Antibody design review: translation initiation factor 2 subunit beta

This site on translation initiation factor 2 subunit beta mixes lysines and arginines with acidic and hydrophobic side chains, across helices and neighboring loops. A binder has to cover the nonpolar surface while compensating any charges it takes out of water. All structures and binding outcomes here are computed estimates, not measurements.

Target sequence: MTDYEKLLDEAYKKVKVVEGKSDRFEVPVIEGHIEGKKTILTNFLIIASYIRRDPEHFQKFILKELATSGQREGERLILNNKIASSKINAKIDRYVKEFVICKECGKPDTELKKENRLSFMQCLACGAKHPVREKI

Starting antibody Fv: VH: QVELVQSGAEVKKPGESLKISCKGSGYTFTDDGIGWVRQAPGKGLEWMGEIDPELGYTEYSPSFQGQVTISADKSISTAYLQWSSLKASDTAMYYCARREGYSRHFDYWGQGTLVTVSS VL: DIALTQPASVSGSPGQSITISCTGTSSNVRAYADISWYQQHPGKAPKLMIYEVDDRPSGVSNRFSGSKSGNTASLTISGLQAEDEADYYCSSTPTYRTYIVFGGGTKLTVL

Structure prediction before any mutation:
């Protein structure tokens, strides 16, 4: 089993444990630490799995909203600035509102899909289908 | 140079309909949300609802759901707030305001439209 | 839903510092990540003074600062001036929806 496959297994198990023990959608808070002039985020992929979103799409949004650059290194997302976790959590919450929460029923059981160059959110709970903004 | 210009003051009777407007300029209108905020005389600010002008998507405060209609015509960079049947309790100042991008605040506000509803 | 409580009024003398509080009813700390403050002079539209707890828009004096502790946000105005006399509103977005909750407002009087 590759290191990548092990990471996916662990992230998936953590997501299932949280869902199985809670009736409430509660996005994990960002975890990390400062190294020099950089911010090291250690649970970014866990959050992406919890909200069931493509890590690249999520990362692009977060970096743009924080007005910083960064790159992934293994399980970690490295930001090229010192950034407080409260600011990062605020941008995570913006992403969840825009791209995860169904605008009709308010439930997080949604998928992003693309059809004929248009992006949509498909709700698995109420069946609603909503366009989403193409730009990040 | 961002500017939101609202339609003029209105004096109405109960039961009449009304549609007030908010025209945005100095930015790409469809990039940003437009919210509507009510302020009754001598009272605080109340968020009524908001529209995404590109997608046409609206969200309403529970207190105003079914009481008003928020709409936009992106071809003329204009948002609207509309009542089908005014009540005396609708007497207030109504502001439109811009929510830039994905922010959770209003950075530019219209001048307000005073709506007076009386017998 | 969340409610935001502000004092009805505060007062200070020119040159002093004052603080206006904004206390929320939710125990969820994420409800307080996007606190904003607005200034409203009589007969005028509100003006954004602080967003995301402690950030200032371009053109807002650094005499205005924001902070947060637990479920209470604070607006601090240093070097108080006569033109600071106005109503001040806090706001929050306590859910994963678009809607905004405003506090009840605080009248600042400069004596």
């Amino acid at each position: 089993m590759t290191d990548y496959e092990k990471l996916l297994d662990e992230a998936y198990k953590k997501v299932k444990v949280v869902e199985g023990k809670s009736d409430r959608f509660e996005v994990p808070v960002i975890e990390g630490h400062i190294e020099g002039k950089k911010t090291i985020l250690t649970n970014f992929l866990i959050i992406a799995s919890y909200i069931r979103r493509d890590p690249e799409h999520f990362q692009k949004f977060i970096l743009k909203e924080l007005a910083t650059s960064g790159q992934r290194e293994g399980e970690r997302l490295i930001l090229n600035n010192k950034i407080a976790s409260s600011k990062i959590n605020a941008k995570i919450d913006r992403y969840v509102k825009e791209f995860v929460i169904c605008k009709e029923c308010g439930k997080p059981d949604t998928e992003l899909k693309k059809e004929n160059r248009l992006s949509f959110m498909q709700c698995l709970a109420c069946g609603a289908k909503h366009p989403v903004r193409e730009k990040i | 140079q961002v500017e939101l210009v609202q339609s003029g003051a209105e004096v109405k009777k109960p039961g009449e309909s009304l549609k007030i407007s908010c025209k945005g300029s100095g930015y790409t209108f469809t990039d940003d949300g437009i919210g509507w905020v009510r302020q009754a005389p001598g009272k605080g600010l109340e968020w009524m609802g908001e529209i995404d002008p590109e997608l046409g998507y609206t969200e309403y405060s529970p207190s105003f759901q079914g009481q008003v209609t928020i709409s936009a015509d992106k071809s003329i960079s204009t948002a609207y707030l509309q009542w089908s049947s005014l009540k005396a309790s609708d007497t207030a100042m109504y502001y439109c305001a811009r929510r830039e991008g994905y922010s959770r605040h209003f950075d530019y506000w219209g001048q307000g439209t005073l709506v007076t509803v009386s017998s | 839903d969340i409610a935001l409580t502000q004092p009805a009024s505060v007062s200070g003398s020119p040159g002093q510092s004052i603080t206006i509080s904004c206390t929320g009813t939710s125990s969820n700390v994420r409800a307080y990540a996007d606190i904003s403050w607005y200034q409203q002079h009589p007969g005028k539209a509100p003006k954004l003074m602080i967003y995301e707890v402690d950030d200032r828009p371009s053109g807002v004096s650094n005499r205005f600062s924001g902070s947060k502790s637990g479920n209470t946000a604070s607006l601090t105005i240093s070097g108080l001036q006569a033109e600071d006399e106005a109503d001040y509103y806090c706001s929050s977005t306590p859910t994963y929806r678009t809607y905004i909750v405003f506090g009840g407002g605080t009248k600042l009087t400069v004596l």

HC and LC denote the binder's heavy and light chains, and numbering is sequential along each chain. Each candidate is built on and compared with the working design, the best so far, which is initially the starting Fv.

The first candidate carries LC Y96N in CDR-L3, where the tyrosine lies against target Phe25, Val27, Asp93, Val96 and Ile101. Predicted affinity falls far below that of the working design. No reliable binding arrangement emerges, probably because a small polar amide cannot cover this mostly hydrophobic patch. The tyrosine stays.

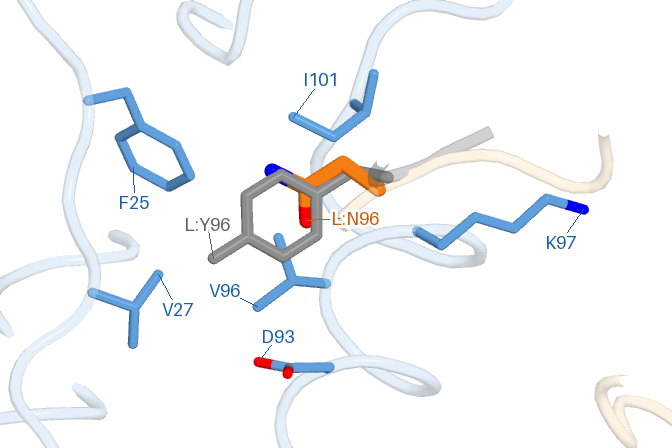
LC Y96N is overlaid on the earlier pose near target Phe25, Val27, Val96 and Ile101, with the old side chain gray, the new one orange and target residues blue. Only one of the repeated predictions is pictured each time, with dashes for its possible hydrogen bonds; some don't hold up in repeat predictions, and the text doesn't count them.

LC R30V replaces a CDR-L1 arginine that forms a salt bridge with target Asp93 and a hydrogen bond to the backbone of target Val27. I read the prediction as a large loss for binding. The complex is too uncertain to describe, but valine can supply neither interaction, which likely accounts for the result. The arginine is kept.

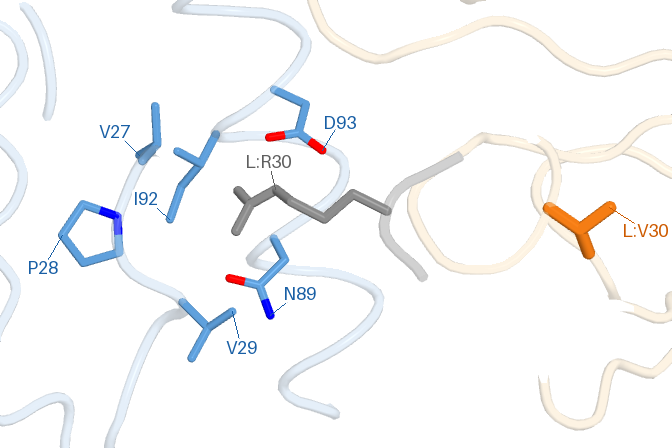
LC R30V is overlaid on the earlier pose, with target Val27, Val29, Asn89 and Asp93.

In CDR-H3, HC S103Y exchanges a serine that only grazes target Arg94. According to the model, binding decreases sharply. The antibody has no dependable placement, so contacts cannot explain the drop, although there may simply be too little room for a ring. The serine remains.

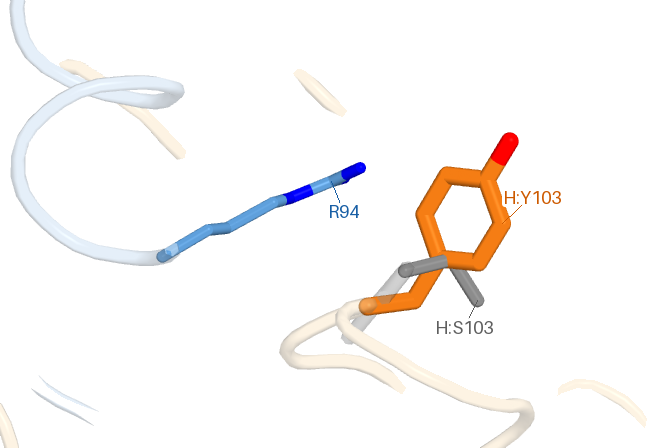
HC S103Y is shown beside target Arg94.

HC Y57W enlarges a CDR-H2 aromatic that rests against target Lys103 and His130. Compared with the working design, it is predicted to reduce affinity greatly. Where the tryptophan would sit is unclear; plausibly its fused rings fit poorly on a surface that accommodates tyrosine. The substitution is dropped.

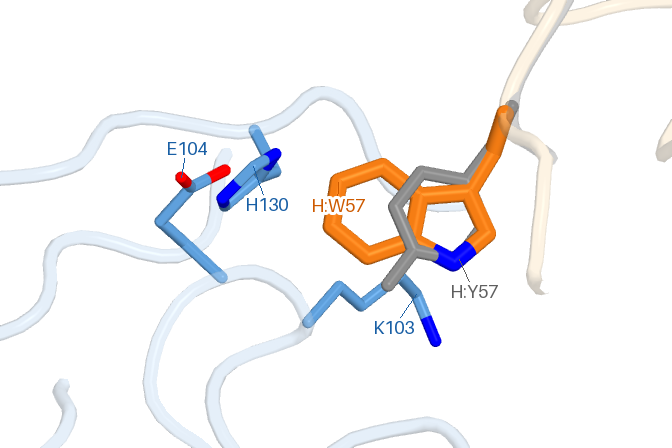
HC Y57W is overlaid on the earlier pose, with target Lys103, Glu104 and His130.

LC D55Q neutralizes a CDR-L2 aspartate that pairs with target Lys87. The candidate is expected to be a much worse binder and is set aside. Its docking is uncertain. Glutamine can hydrogen-bond but is longer and uncharged, so the salt bridge seems to matter even though LC Asp54 engages the same lysine.

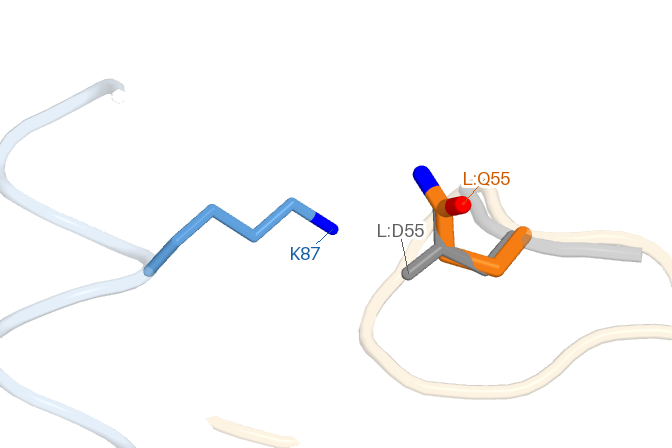
LC D55Q is overlaid on the earlier pose beside target Lys87.

The binder is next changed by LC T98L, at a CDR-L3 threonine hydrogen-bonded to target Lys97. What follows for modelled binding is severe impairment, with no trustworthy structure of the complex. Trading a hydroxyl for nonpolar bulk probably suits this charged neighborhood poorly. The threonine is retained.

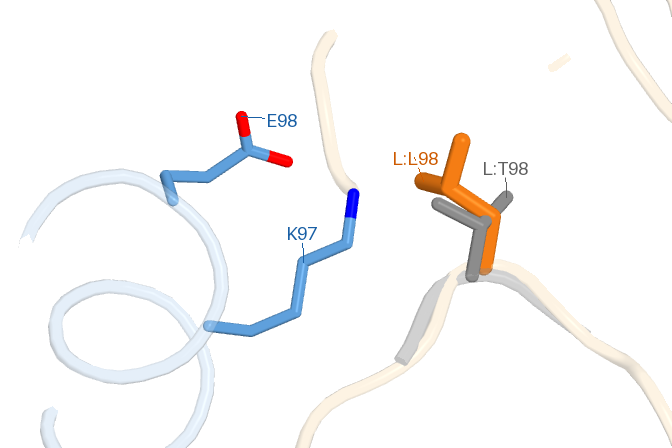
LC T98L is overlaid on the earlier pose, with target Lys97 and Glu98.

LC P94G replaces a CDR-L3 proline that has no consistent contact with the target. Predicted affinity improves, and this candidate becomes the working design. The glycine makes a backbone hydrogen bond to target Lys97, and HC Arg99 no longer holds its positive charge close to that lysine. LC Tyr96 also shifts, leaving target Phe25 and Asp93. Removing the proline ring plausibly lets the loop settle differently around the lysine, though these effects cannot be separated.

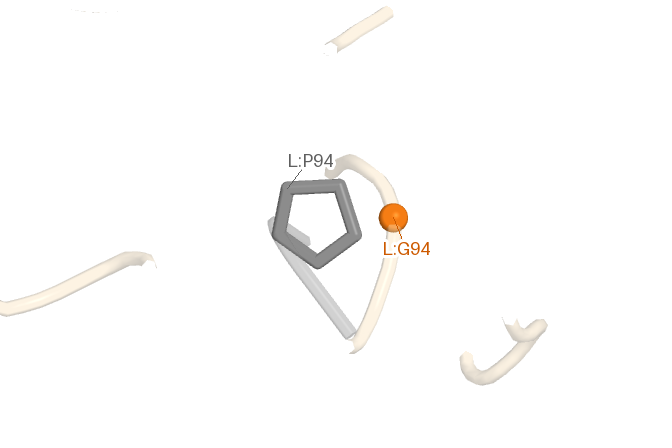
LC P94G is shown with the old binder overlaid on the new pose and no target residue near enough to draw.

With that glycine in place, LC Thr98 only brushes target Lys97, and LC T98W replaces it. As I see it, the computed result is a loss for binding, so the threonine stays. Tryptophan reaches target Lys103, while LC Arg30 loses its contact with target Asn89. Together with the leucine candidate, this suggests that larger hydrophobic side chains fit poorly here, even when they find something to touch.

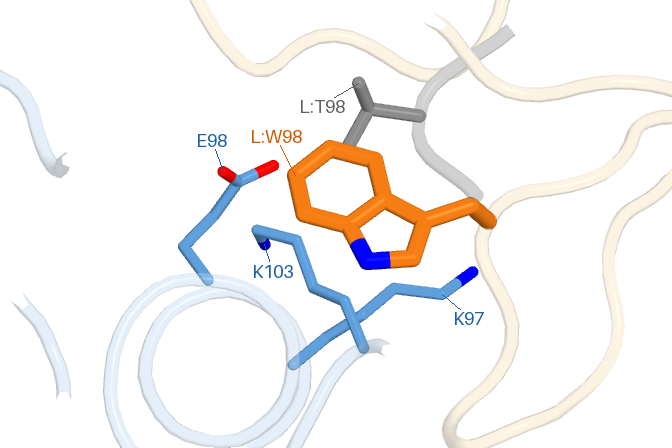
LC T98W is shown with target Lys97, Glu98 and Lys103.

LC E52S shortens a CDR-L2 glutamate that forms salt bridges with target Lys91 and Arg94 and a backbone hydrogen bond to target Lys87. The model indicates a steep decrease in binding and gives no settled orientation. Serine presumably lacks both the charge and the reach to serve this basic helix face. The glutamate is kept.

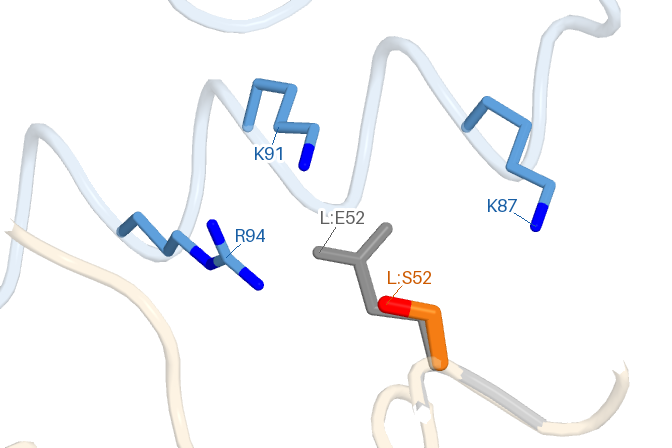
LC E52S is overlaid on the earlier pose, with target Lys87, Lys91 and Arg94.

HC D52W alters a CDR-H2 aspartate paired with target Arg133. Relative to the working design, it is predicted to weaken affinity greatly, and it is not carried forward. The new contacts cannot be assigned. Lost charge, added bulk or both could be responsible.

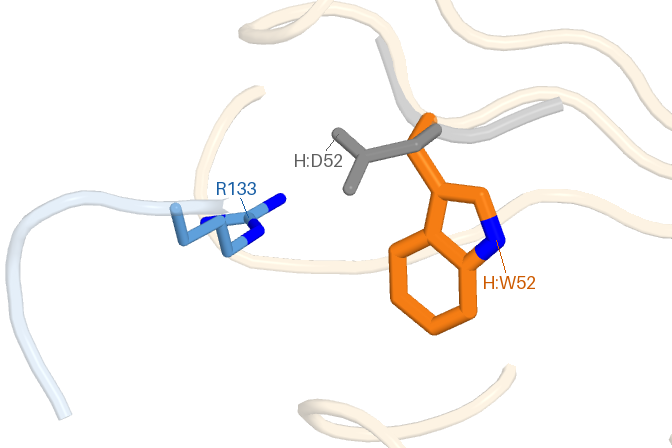
HC D52W is overlaid on the earlier pose beside target Arg133.

LC Y96T returns to the CDR-L3 tyrosine, which now lies against target Ile101, Cys105 and Gly106. This is expected to be a far poorer binder, and its position on the target is unresolved. Threonine, like asparagine, is small and polar, so the broad ring appears important in either setting of the loop. The working design stands.

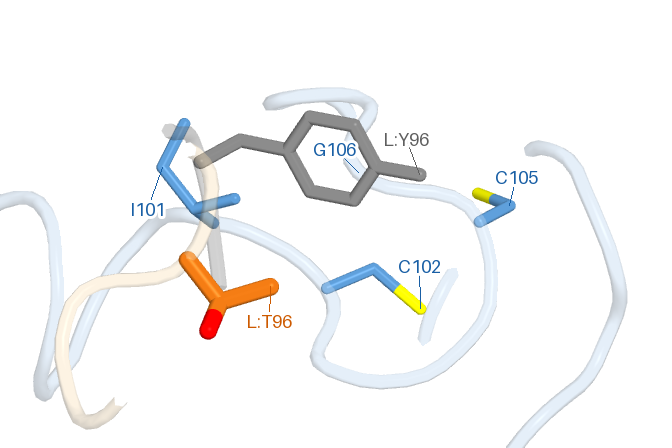
LC Y96T is overlaid on the earlier pose, with target Ile101, Cys102, Cys105 and Gly106.

The next substitution is LC R30I. This arginine now touches target Val29 and Asn89, alongside its bonds to target Asp93 and the Val27 backbone. The predicted consequence is heavy impairment of binding, with no convincing bound structure. Isoleucine fares as valine does, suggesting that a branched hydrocarbon cannot stand in for a long, charged hydrogen-bond donor. The arginine remains.

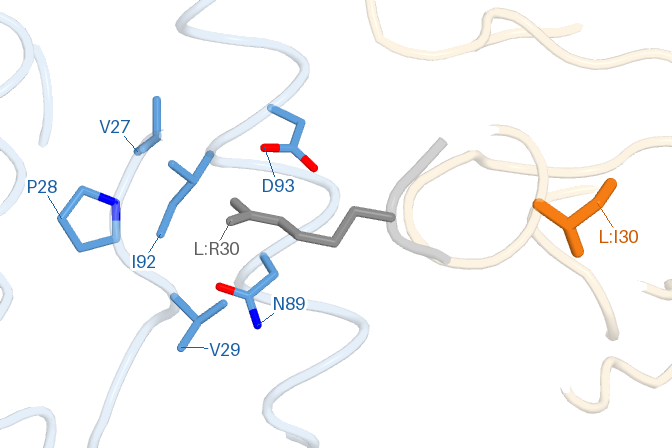
LC R30I is overlaid on the earlier pose, with target Val27, Val29, Asn89 and Asp93.

HC Y102M replaces a CDR-H3 tyrosine nestled against target Phe61, Glu98 and Phe99. Computed affinity declines steeply, and the tyrosine is kept. Methionine touches the same residues, and elsewhere only the contact of LC Arg30 with target Asn89 disappears, so the contacts do not explain so large a drop. A rigid ring may fit the two phenylalanines better than a flexible chain does.

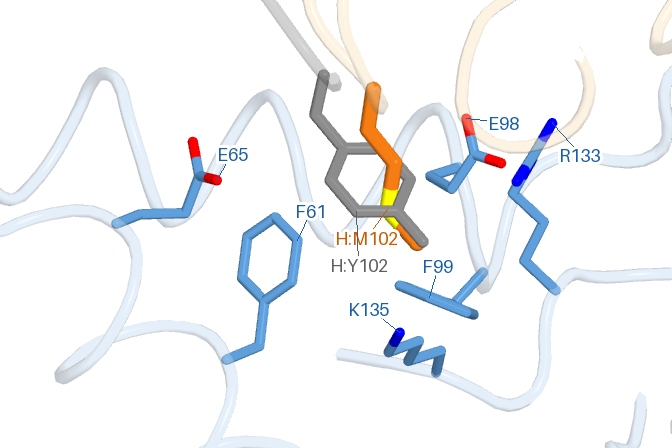
HC Y102M is shown with target Phe61, Glu65, Glu98 and Phe99.

LC R97S removes a CDR-L3 arginine that hydrogen-bonds to the backbone of target Lys103 and Glu104. I read this prediction as a gain for binding, and the candidate becomes the working design. Serine only skims target Lys97, and LC Arg30 again leaves target Asn89, so new contacts do not account for the gain. Shedding a bulky positive side chain near the target's lysines may outweigh the lost hydrogen bonds.

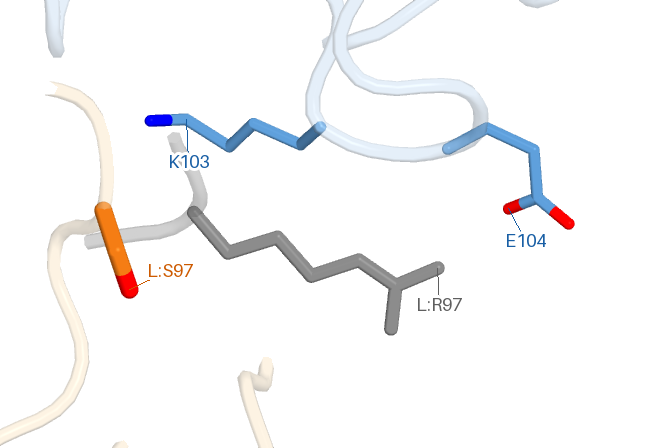
LC R97S is shown with target Lys103 and Glu104.

The best design overall combines LC P94G and LC R97S. It is predicted to bind far better than the starting Fv, and its interface is modelled with confidence.

Final design: VH: QVELVQSGAEVKKPGESLKISCKGSGYTFTDDGIGWVRQAPGKGLEWMGEIDPELGYTEYSPSFQGQVTISADKSISTAYLQWSSLKASDTAMYYCARREGYSRHFDYWGQGTLVTVSS VL: DIALTQPASVSGSPGQSITISCTGTSSNVRAYADISWYQQHPGKAPKLMIYEVDDRPSGVSNRFSGSKSGNTASLTISGLQAEDEADYYCSSTGTYSTYIVFGGGTKLTVL

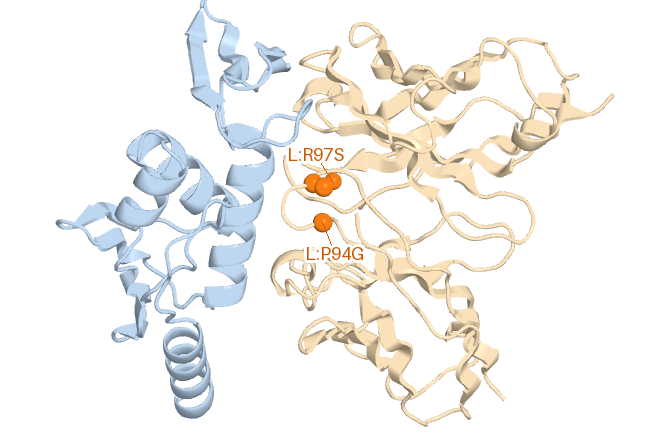
The whole final complex is shown with the target pale blue, the binder pale orange and the side chains changed by LC P94G and LC R97S as orange spheres.

The predictions favor acidic side chains opposite the target's basic ones. LC Asp34, Glu52, Asp54 and Asp55 meet the helix face bearing target Lys87, Lys91 and Arg94, while HC Asp52 and Glu54 hold target Arg133. Of these, LC Glu52, LC Asp55 and HC Asp52 are tested, and each uncharged replacement is strongly disfavored. LC Arg30 supplies the reverse pairing, with target Asp93.

They also favor tyrosine at the main packing positions: LC Tyr96 on the patch around target Ile101, HC Tyr102 against target Phe61 and Phe99, and HC Tyr57 beside target Lys103 and His130. Near target Lys97, CDR-L3 does best with small, uncharged residues, namely LC Gly94, Ser97 and Thr98. The changes to avoid, on this computed evidence, are removing paired charges, swapping those tyrosines for smaller or larger side chains, and adding bulk at HC Ser103 or LC Thr98.